The starting design is a 66-residue minibinder that lays two helices against a MarR-type helix-turn-helix protein from Bacilli. All structures and binding outcomes here are computed, not measured.

Target sequence: MPADILRQIGTIARSLDSLSNLEFKQIALTKGQYLYVVRIFENPGIIQERLAELLCVDTATCSRALRNLVQKGLLEKKPDATNRKIKHLVLTPAGKRLYPLLKRENRHSTQVALTGLSAAETAQLRQLLAKVSHNVVQDWQAVKKGHQRHY

Starting binder: SEPIFTKKETEKIITGFPWFMADSTKALEKAIKSGDPKALKKAIKRYKDDAAIYASIVEDKIEEKQ

The two are predicted to dock like this:
Amino acid sequence: MPADILRQIGTIARSLDSLSNLEFKQIALTKGQYLYVVRIFENPGIIQERLAELLCVDTATCSRALRNLVQKGLLEKKPDATNRKIKHLVLTPAGKRLYPLLKRENRHSTQVALTGLSAAETAQLRQLLAKVSHNVVQDWQAVKKGHQRHY
Amino acid sequence: SEPIFTKKETEKIITGFPWFMADSTKALEKAIKSGDPKALKKAIKRYKDDAAIYASIVEDKIEEKQ
């Protein structure tokens, strides 16, 4: 019963990731790298630590993905003007040219996923998923910090 | 009457613009200092293209609220 909801979320996430990796294979955005680029488009100048939080990945995983994207010439790390330990993430011209492709794929996948839902159902789904996501992310952050879960 | 964006969203959009435009702004400044017509034409186009992309990103954020 409640476990069926979490299994559905997992299937949706894996299916969408697989589709996106196939869609962007020709531009070498694999293994969820498109998610990093999308978040940087949404938040130009975002720092590396904040991006890792948004994507719910550890800092080492985030660093490896960003290194690969820098090597591909899609983004740059720029040191902060006052604290050189802080790196701001900005897209290169090559990275910026990906926006129409990322936007097109996202719009199509959203349209397909929401087929058969009314506008009211879509709005309600967005609100309910925001609540579920908040609960899961809070739990994940606490466990990552070493807090024990109580059963 | 109510703003479409929260204060945090507004701040991110405002601060994101200079970050998004940083390299094309520097390229334009260099081209102006050089005075080379070819470099100017290229730098102006790059600046306009970047501005148009960021405007599209903001438009998409508006659509997400609706």
């Amino acid at each position: 019963m409640p476990a069926d909801i979490l299994r559905q979320i997992g299937t949706i996430a894996r299916s969408l990731d697989s589709l996106s990796n196939l869609e962007f294979k020709q531009i070498a955005l694999t293994k969820g790298q498109y998610l990093y680029v999308v978040r940087i488009f949404e938040n130009p100048g975002i720092i590396q630590e904040r991006l890792a939080e948004l994507l719910c990945v550890d800092t080492a995983t985030c660093s490896r993905a960003l290194r690969n994207l820098v090597q591909k010439g899609l983004l740059e790390k720029k040191p902060d003007a006052t604290n050189r330990k802080i790196k701001h993430l900005v897209l290169t011209p090559a990275g910026k040219r990906l926006y129409p492709l990322l936007k097109r794929e996202n719009r199509h996948s959203t349209q397909v996923a929401l087929t058969g839902l009314s506008a009211a159902e879509t709005a309600q789904l967005r609100q309910l998923l925001a609540k579920v996501s908040h609960n899961v992310v809070q739990d994940w952050q606490a466990v990552k910090k070493g807090h024990q879960r109580h059963y | 009457s109510e703003p479409i964006f929260t204060k945090k969203e507004t701040e991110k959009i405002i601060t994101g613009f200079p970050w998004f435009m940083a390299d094309s702004t520097k390229a334009l400044e260099k081209a102006i200092k050089s005075g080379d017509p070819k470099a100017l034409k290229k730098a102006i186009k790059r600046y306009k293209d970047d501005a148009a992309i960021y405007a599209s990103i903001v438009e998409d954020k508006i659509e997400e609220k609706q």

On the binder's first helix, Trp19 and Phe20 gather around a target loop containing Pro44, while Asp23 pairs with target Lys78. On the second, Ile53 and Ile57 rest against target Tyr99, flanked by acidic residues that reach target Lys96, Lys103 and Arg107. Each round is compared with the reference, the best design so far.

Round 1. Binder Gly16, on the first helix, grazes target Pro44. What does the replacement p.Gly16Gln do?

Prediction: The variant is expected to be a weaker binder. Gln16 lies against target Asn43 and Pro44, but binder Tyr54 loses its contact with Pro44, suggesting that the new side chain crowds the loop.

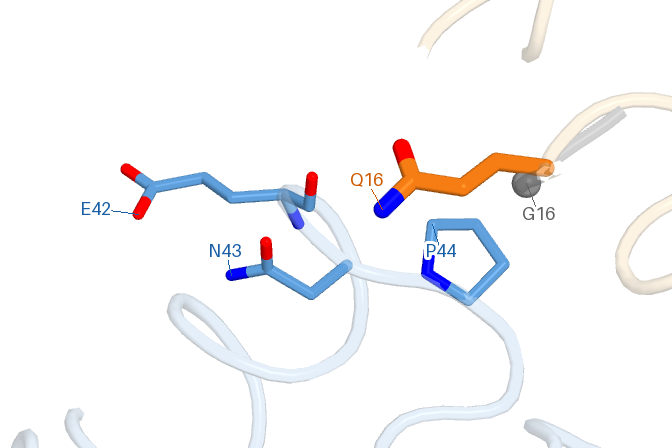
Replacement p.Gly16Gln, with the old residue in gray, the new in orange, and target Glu42, Asn43 and Pro44 in blue. Throughout, dashed lines are the polar contacts of just the one model drawn; the description keeps to bonds found in a majority of the models.

Round 2. How does p.Gly16Met fare, placing a flexible, nonpolar side chain beside the same target proline?

Prediction: It comes out far behind. Met16 touches target Glu42, Asn43 and Pro44, and binder Tyr54 again leaves Pro44. Glutamine's polarity is therefore unlikely to be the whole problem.

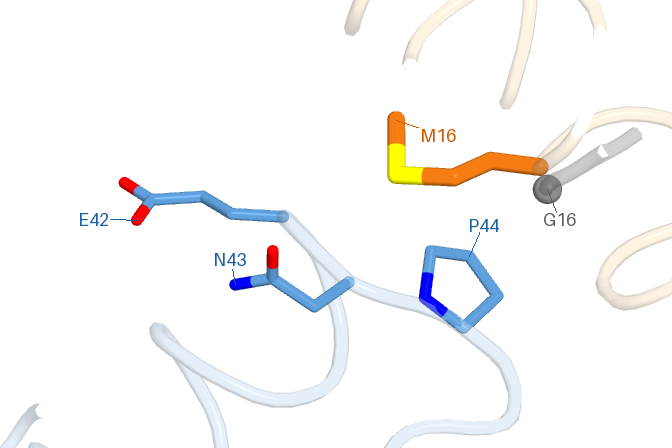
Replacement p.Gly16Met beside target Glu42, Asn43 and Pro44.

Round 3. What about a shorter amide at that spot, p.Gly16Asn?

Prediction: Binding is predicted to weaken greatly. Asn16 meets target Asn43 and Pro44, and binder Ile53 and Ser56 gain contacts with target Phe41 and Lys103, respectively, yet Tyr54 still loses Pro44. Size alone does not order these outcomes, but glycine probably allows a close approach that all three side chains disturb.

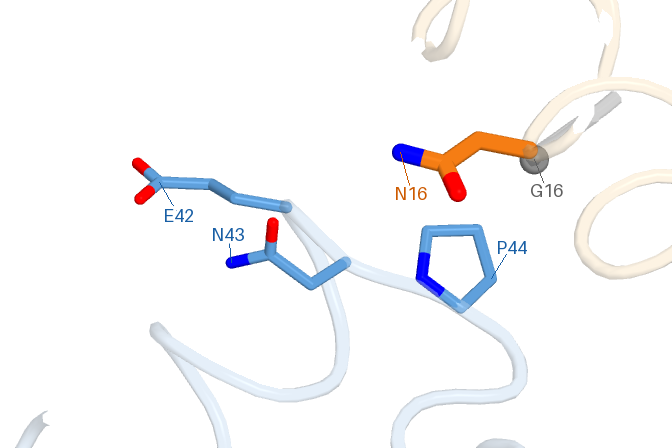
Replacement p.Gly16Asn beside target Glu42, Asn43 and Pro44.

Round 4. Binder Asp60, on the second helix, hydrogen-bonds to target Tyr99 and forms salt bridges with Lys103 and Arg107. What follows from p.Asp60Gln?

Prediction: A much weaker binder is expected, with no reliable placement on the target. Neutral glutamine cannot form salt bridges, so this basic patch likely needs the negative charge.

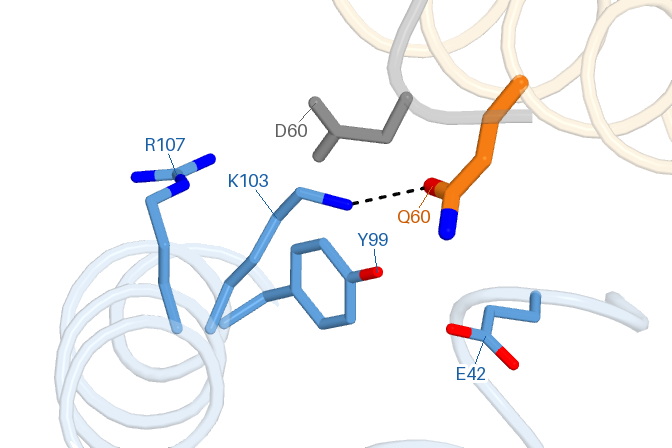
Replacement p.Asp60Gln with target Glu42, Tyr99, Lys103 and Arg107.

Round 5. Binder Ser24, on the first helix, has no lasting target contact, and Ser56, on the second, brushes target Tyr99. What does p.Ser24Ala/p.Ser56Asp change?

Prediction: The pair comes out ahead, and both replacements enter the reference. Contacts at these positions stay as they were and do not explain the gain. Alanine may steady the helix and aspartate may suit the basic surface nearby, but neither is tested alone.

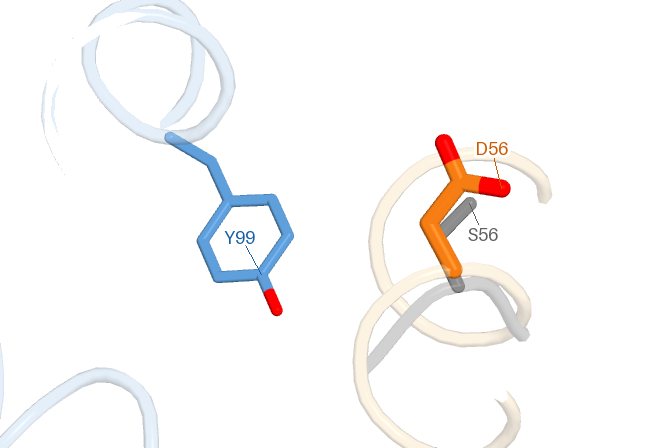
Replacement p.Ser56Asp beside target Tyr99.

Round 6. Binder Trp19 covers target Pro44, Gly45, His88 and Val90, while Asp60 engages target Tyr99, Lys103 and Arg107. How does p.Trp19Thr/p.Asp60Glu compare?

Prediction: It is predicted to weaken binding sharply, leaving the arrangement uncertain. Threonine cannot span the surface that tryptophan covers, and glutamate holds its charge farther out. Either could be responsible.

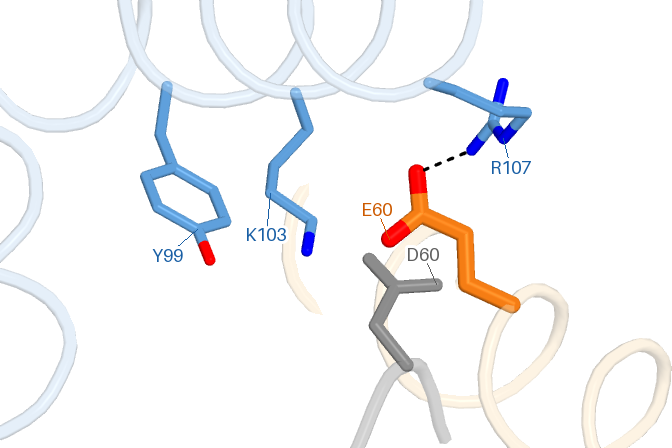
Replacement p.Asp60Glu with target Tyr99, Lys103 and Arg107.

Round 7. Binder Phe20 nestles among target Phe41, Pro44 and Lys96, and Asp50, on the second helix, forms a salt bridge with that lysine. What happens with p.Phe20Leu/p.Asp50Pro?

Prediction: The variant falls far behind and has no dependable binding geometry. Leucine gives up the aromatic ring, while proline removes a charge and may distort the helix; their effects cannot be separated.

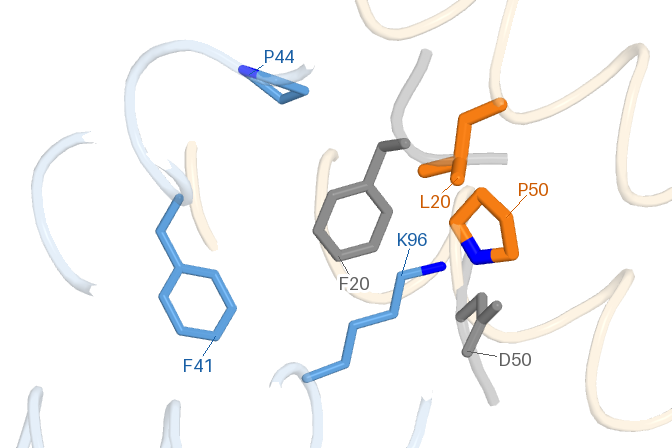
Variant p.Phe20Leu/p.Asp50Pro overlaid on the earlier design's pose, with target Phe41, Pro44 and Lys96.

Round 8. Binder Lys26 and Glu29, on the first helix, make no consistent contact with the target. Does swapping their charges through p.Lys26Glu/p.Glu29Lys matter?

Prediction: Binding is expected to be about the same, and the reference stands. Neither new residue engages the target, which probably explains the indifference.

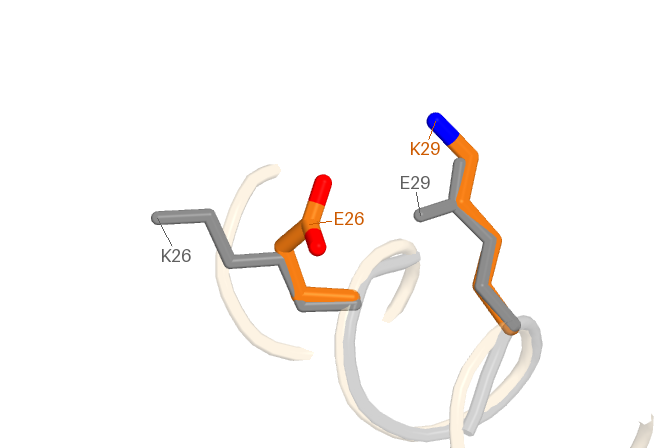
Replacements p.Lys26Glu/p.Glu29Lys, with no target residue near enough to draw.

Round 9. Binder Gly16 skims target Pro44, and Ile53 leans on target Lys96 and Tyr99. Where does p.Gly16Arg/p.Ile53Glu land?

Prediction: It lands far behind, without a trustworthy model of the complex. Arginine may repeat the crowding suspected at position 16, and glutamate may spoil the nonpolar packing at 53.

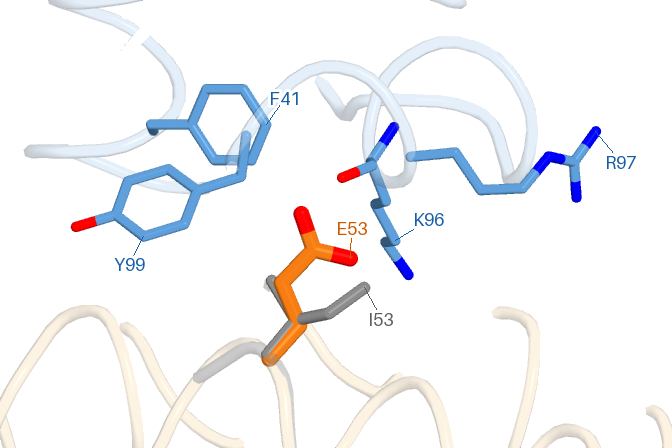
Replacement p.Ile53Glu overlaid on the earlier design's pose, with target Phe41, Lys96, Arg97 and Tyr99.

Round 10. Besides touching target Phe41, Pro44 and Lys96, binder Phe20 makes a backbone hydrogen bond to Lys96. What is the effect of p.Phe20Trp?

Prediction: This replacement is predicted to weaken binding severely, and no clear docking emerges. Being aromatic is apparently not enough: the site probably fits a phenyl ring too closely to accept the larger indole.

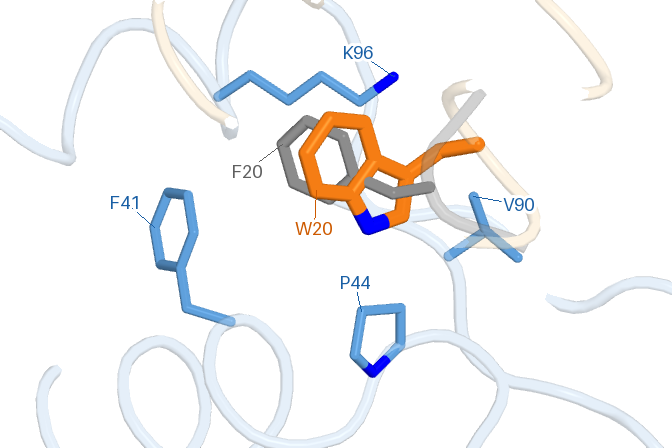
Replacement p.Phe20Trp overlaid on the earlier design's pose, with target Phe41, Pro44, Val90 and Lys96.

Round 11. On the binder's second helix, Ile57 sits against target Phe41 and Tyr99, and Lys61 just reaches target Glu42. How does p.Ile57Ala/p.Lys61Leu do?

Prediction: It comes out behind. Ala57 keeps only Phe41, and Leu61 finds no steady partner. Binder Asp60 loses its hold on target Tyr99 and Lys103, while binder Ile53 gains Phe41 and Glu64 pairs with Lys103. These new contacts seem not to repay the losses.

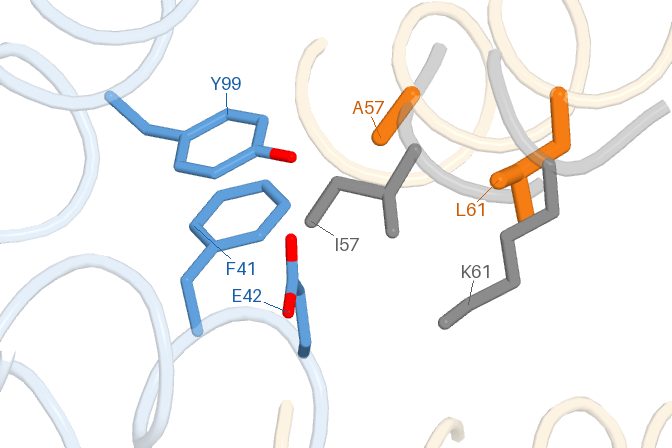
Replacements p.Ile57Ala/p.Lys61Leu with target Phe41, Glu42 and Tyr99.

Round 12. Binder Pro18, on the first helix, has no regular contact with the target. What comes of p.Pro18Phe?

Prediction: The variant is expected to be a stronger binder and becomes the reference. Phe18 has no steady target contact either, so the effect is probably indirect, perhaps through a more regular helix beside Trp19 and Phe20. Binder Ile53 trades target Lys96 for Phe41, and Asp56 now presses against and hydrogen-bonds to target Tyr99. Binder Asp60 gives up its own Tyr99 bond and its packing against Lys103.

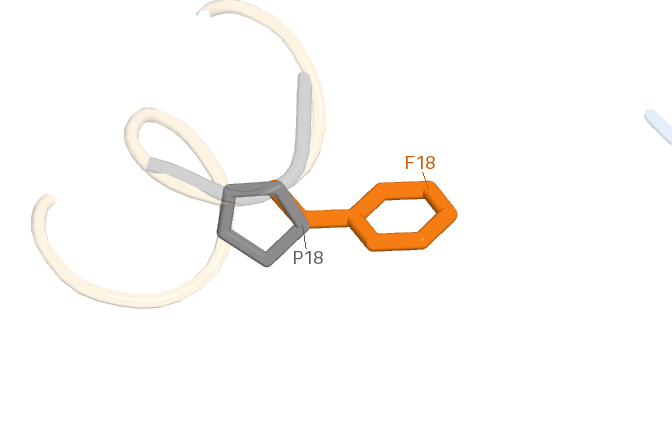
Replacement p.Pro18Phe, with no target residue near enough to draw.

Round 13. Binder Trp19 now spans target Pro44, Gly45, Lys78, His88 and Val90, and Asp56 holds target Tyr99 and Lys103. What does p.Trp19Asp/p.Asp56Ser bring?

Prediction: Much weaker binding is expected, and the binder cannot be placed with confidence. Because the starting design docks with Ser56, losing tryptophan's broad face is the likelier cause, though it is not isolated.

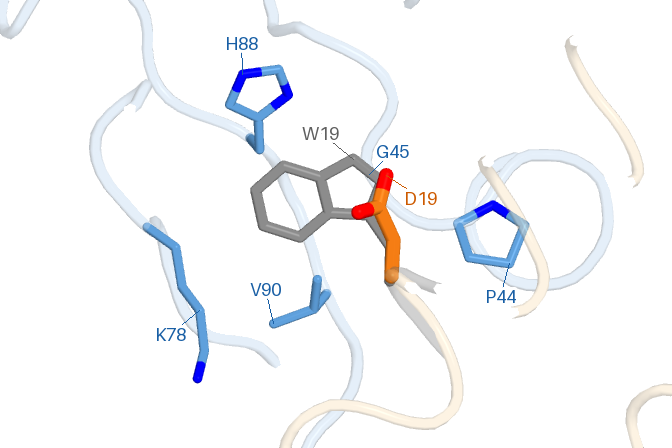
Replacement p.Trp19Asp overlaid on the earlier design's pose, with target Pro44, Gly45, Lys78, His88 and Val90.

Round 14. Binder Asp50 and Asp56 form salt bridges with target Lys96 and Lys103, respectively. How does p.Asp50Gly/p.Asp56Val fare?

Prediction: It comes out far behind, with its orientation unresolved. Neither new residue can pair with a lysine, and glycine may also loosen the helix.

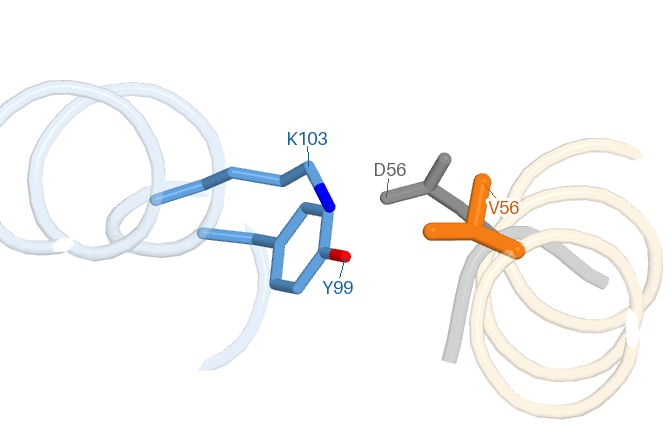
Replacement p.Asp56Val overlaid on the earlier design's pose, with target Tyr99 and Lys103.

Round 15. In the current reference, binder Lys61 hydrogen-bonds to the backbone of target Glu42. What does reversing its charge with p.Lys61Glu do?

Prediction: The two designs come out about level, so Lys61 stays. Glu61 only brushes Glu42, suggesting that the hydrogen bond contributes little.

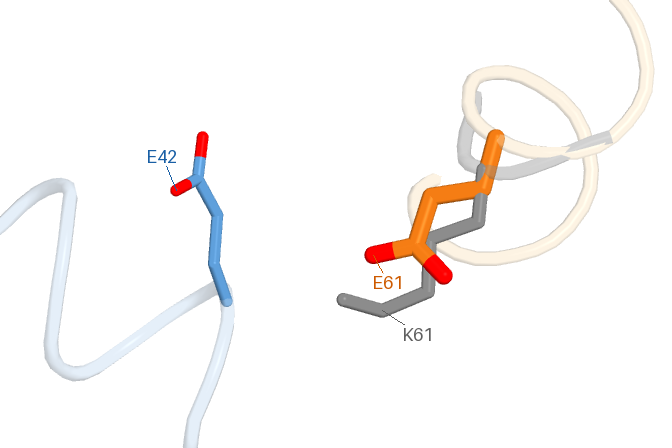
Replacement p.Lys61Glu beside target Glu42.

Round 16. Binder Gly16 borders target Pro44, and Phe20 lies among target Phe41, Pro44 and Lys96. What results from p.Gly16Leu/p.Phe20Asp?

Prediction: The pair is predicted to weaken binding greatly and yields no convincing complex. Leucine may crowd the loop, while aspartate puts a charge where a nonpolar ring fitted.

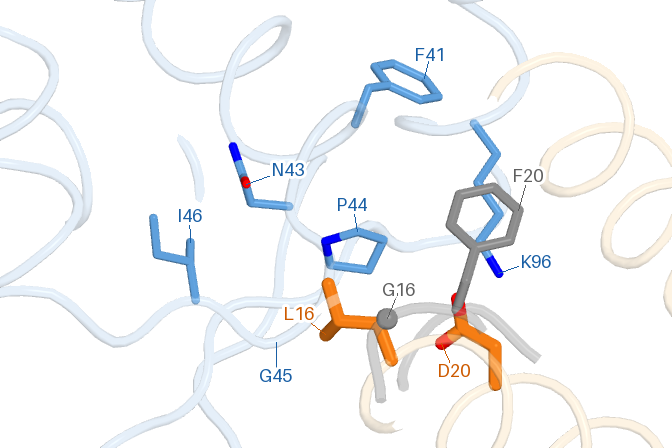
Variant p.Gly16Leu/p.Phe20Asp overlaid on the earlier design's pose, with target residues including Phe41, Asn43, Pro44 and Lys96.

The best design overall is that of round 12, carrying p.Pro18Phe/p.Ser24Ala/p.Ser56Asp. It is expected to be a much stronger binder than the start, and its interface is modelled with confidence.

Final binder: SEPIFTKKETEKIITGFFWFMADATKALEKAIKSGDPKALKKAIKRYKDDAAIYADIVEDKIEEKQ

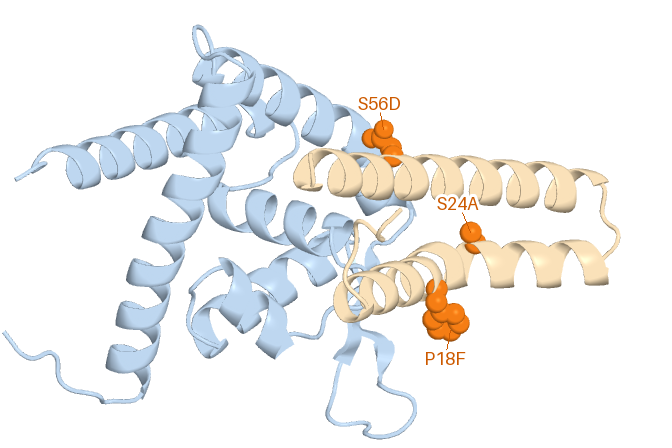
The final complex, with the target in pale blue, the binder in pale orange, and side chains that differ from the start as orange spheres.

On the binder's first helix, the predictions favor glycine at 16 beside the target's Pro44 loop, a broad tryptophan at 19, and phenylalanine at 20. Away from the interface, they prefer phenylalanine to proline at 18. On the second helix, they favor nonpolar side chains at 53 and 57 against target Phe41 and Tyr99, with Tyr54 free to reach Pro44. Aspartates answer the target's lysines: binder 50 pairs with Lys96, 56 and 60 with Lys103, and the untested 23 with Lys78.

Binder positions 26, 29 and 61 tolerate the charge reversals tried. The clearest things to avoid are a side chain like those tried at 16, tryptophan at 20, and a neutral amide at 60. Paired replacements also argue, less directly, against shrinking 19, 20 or 57, charging 53, or removing the acids at 50 and 56.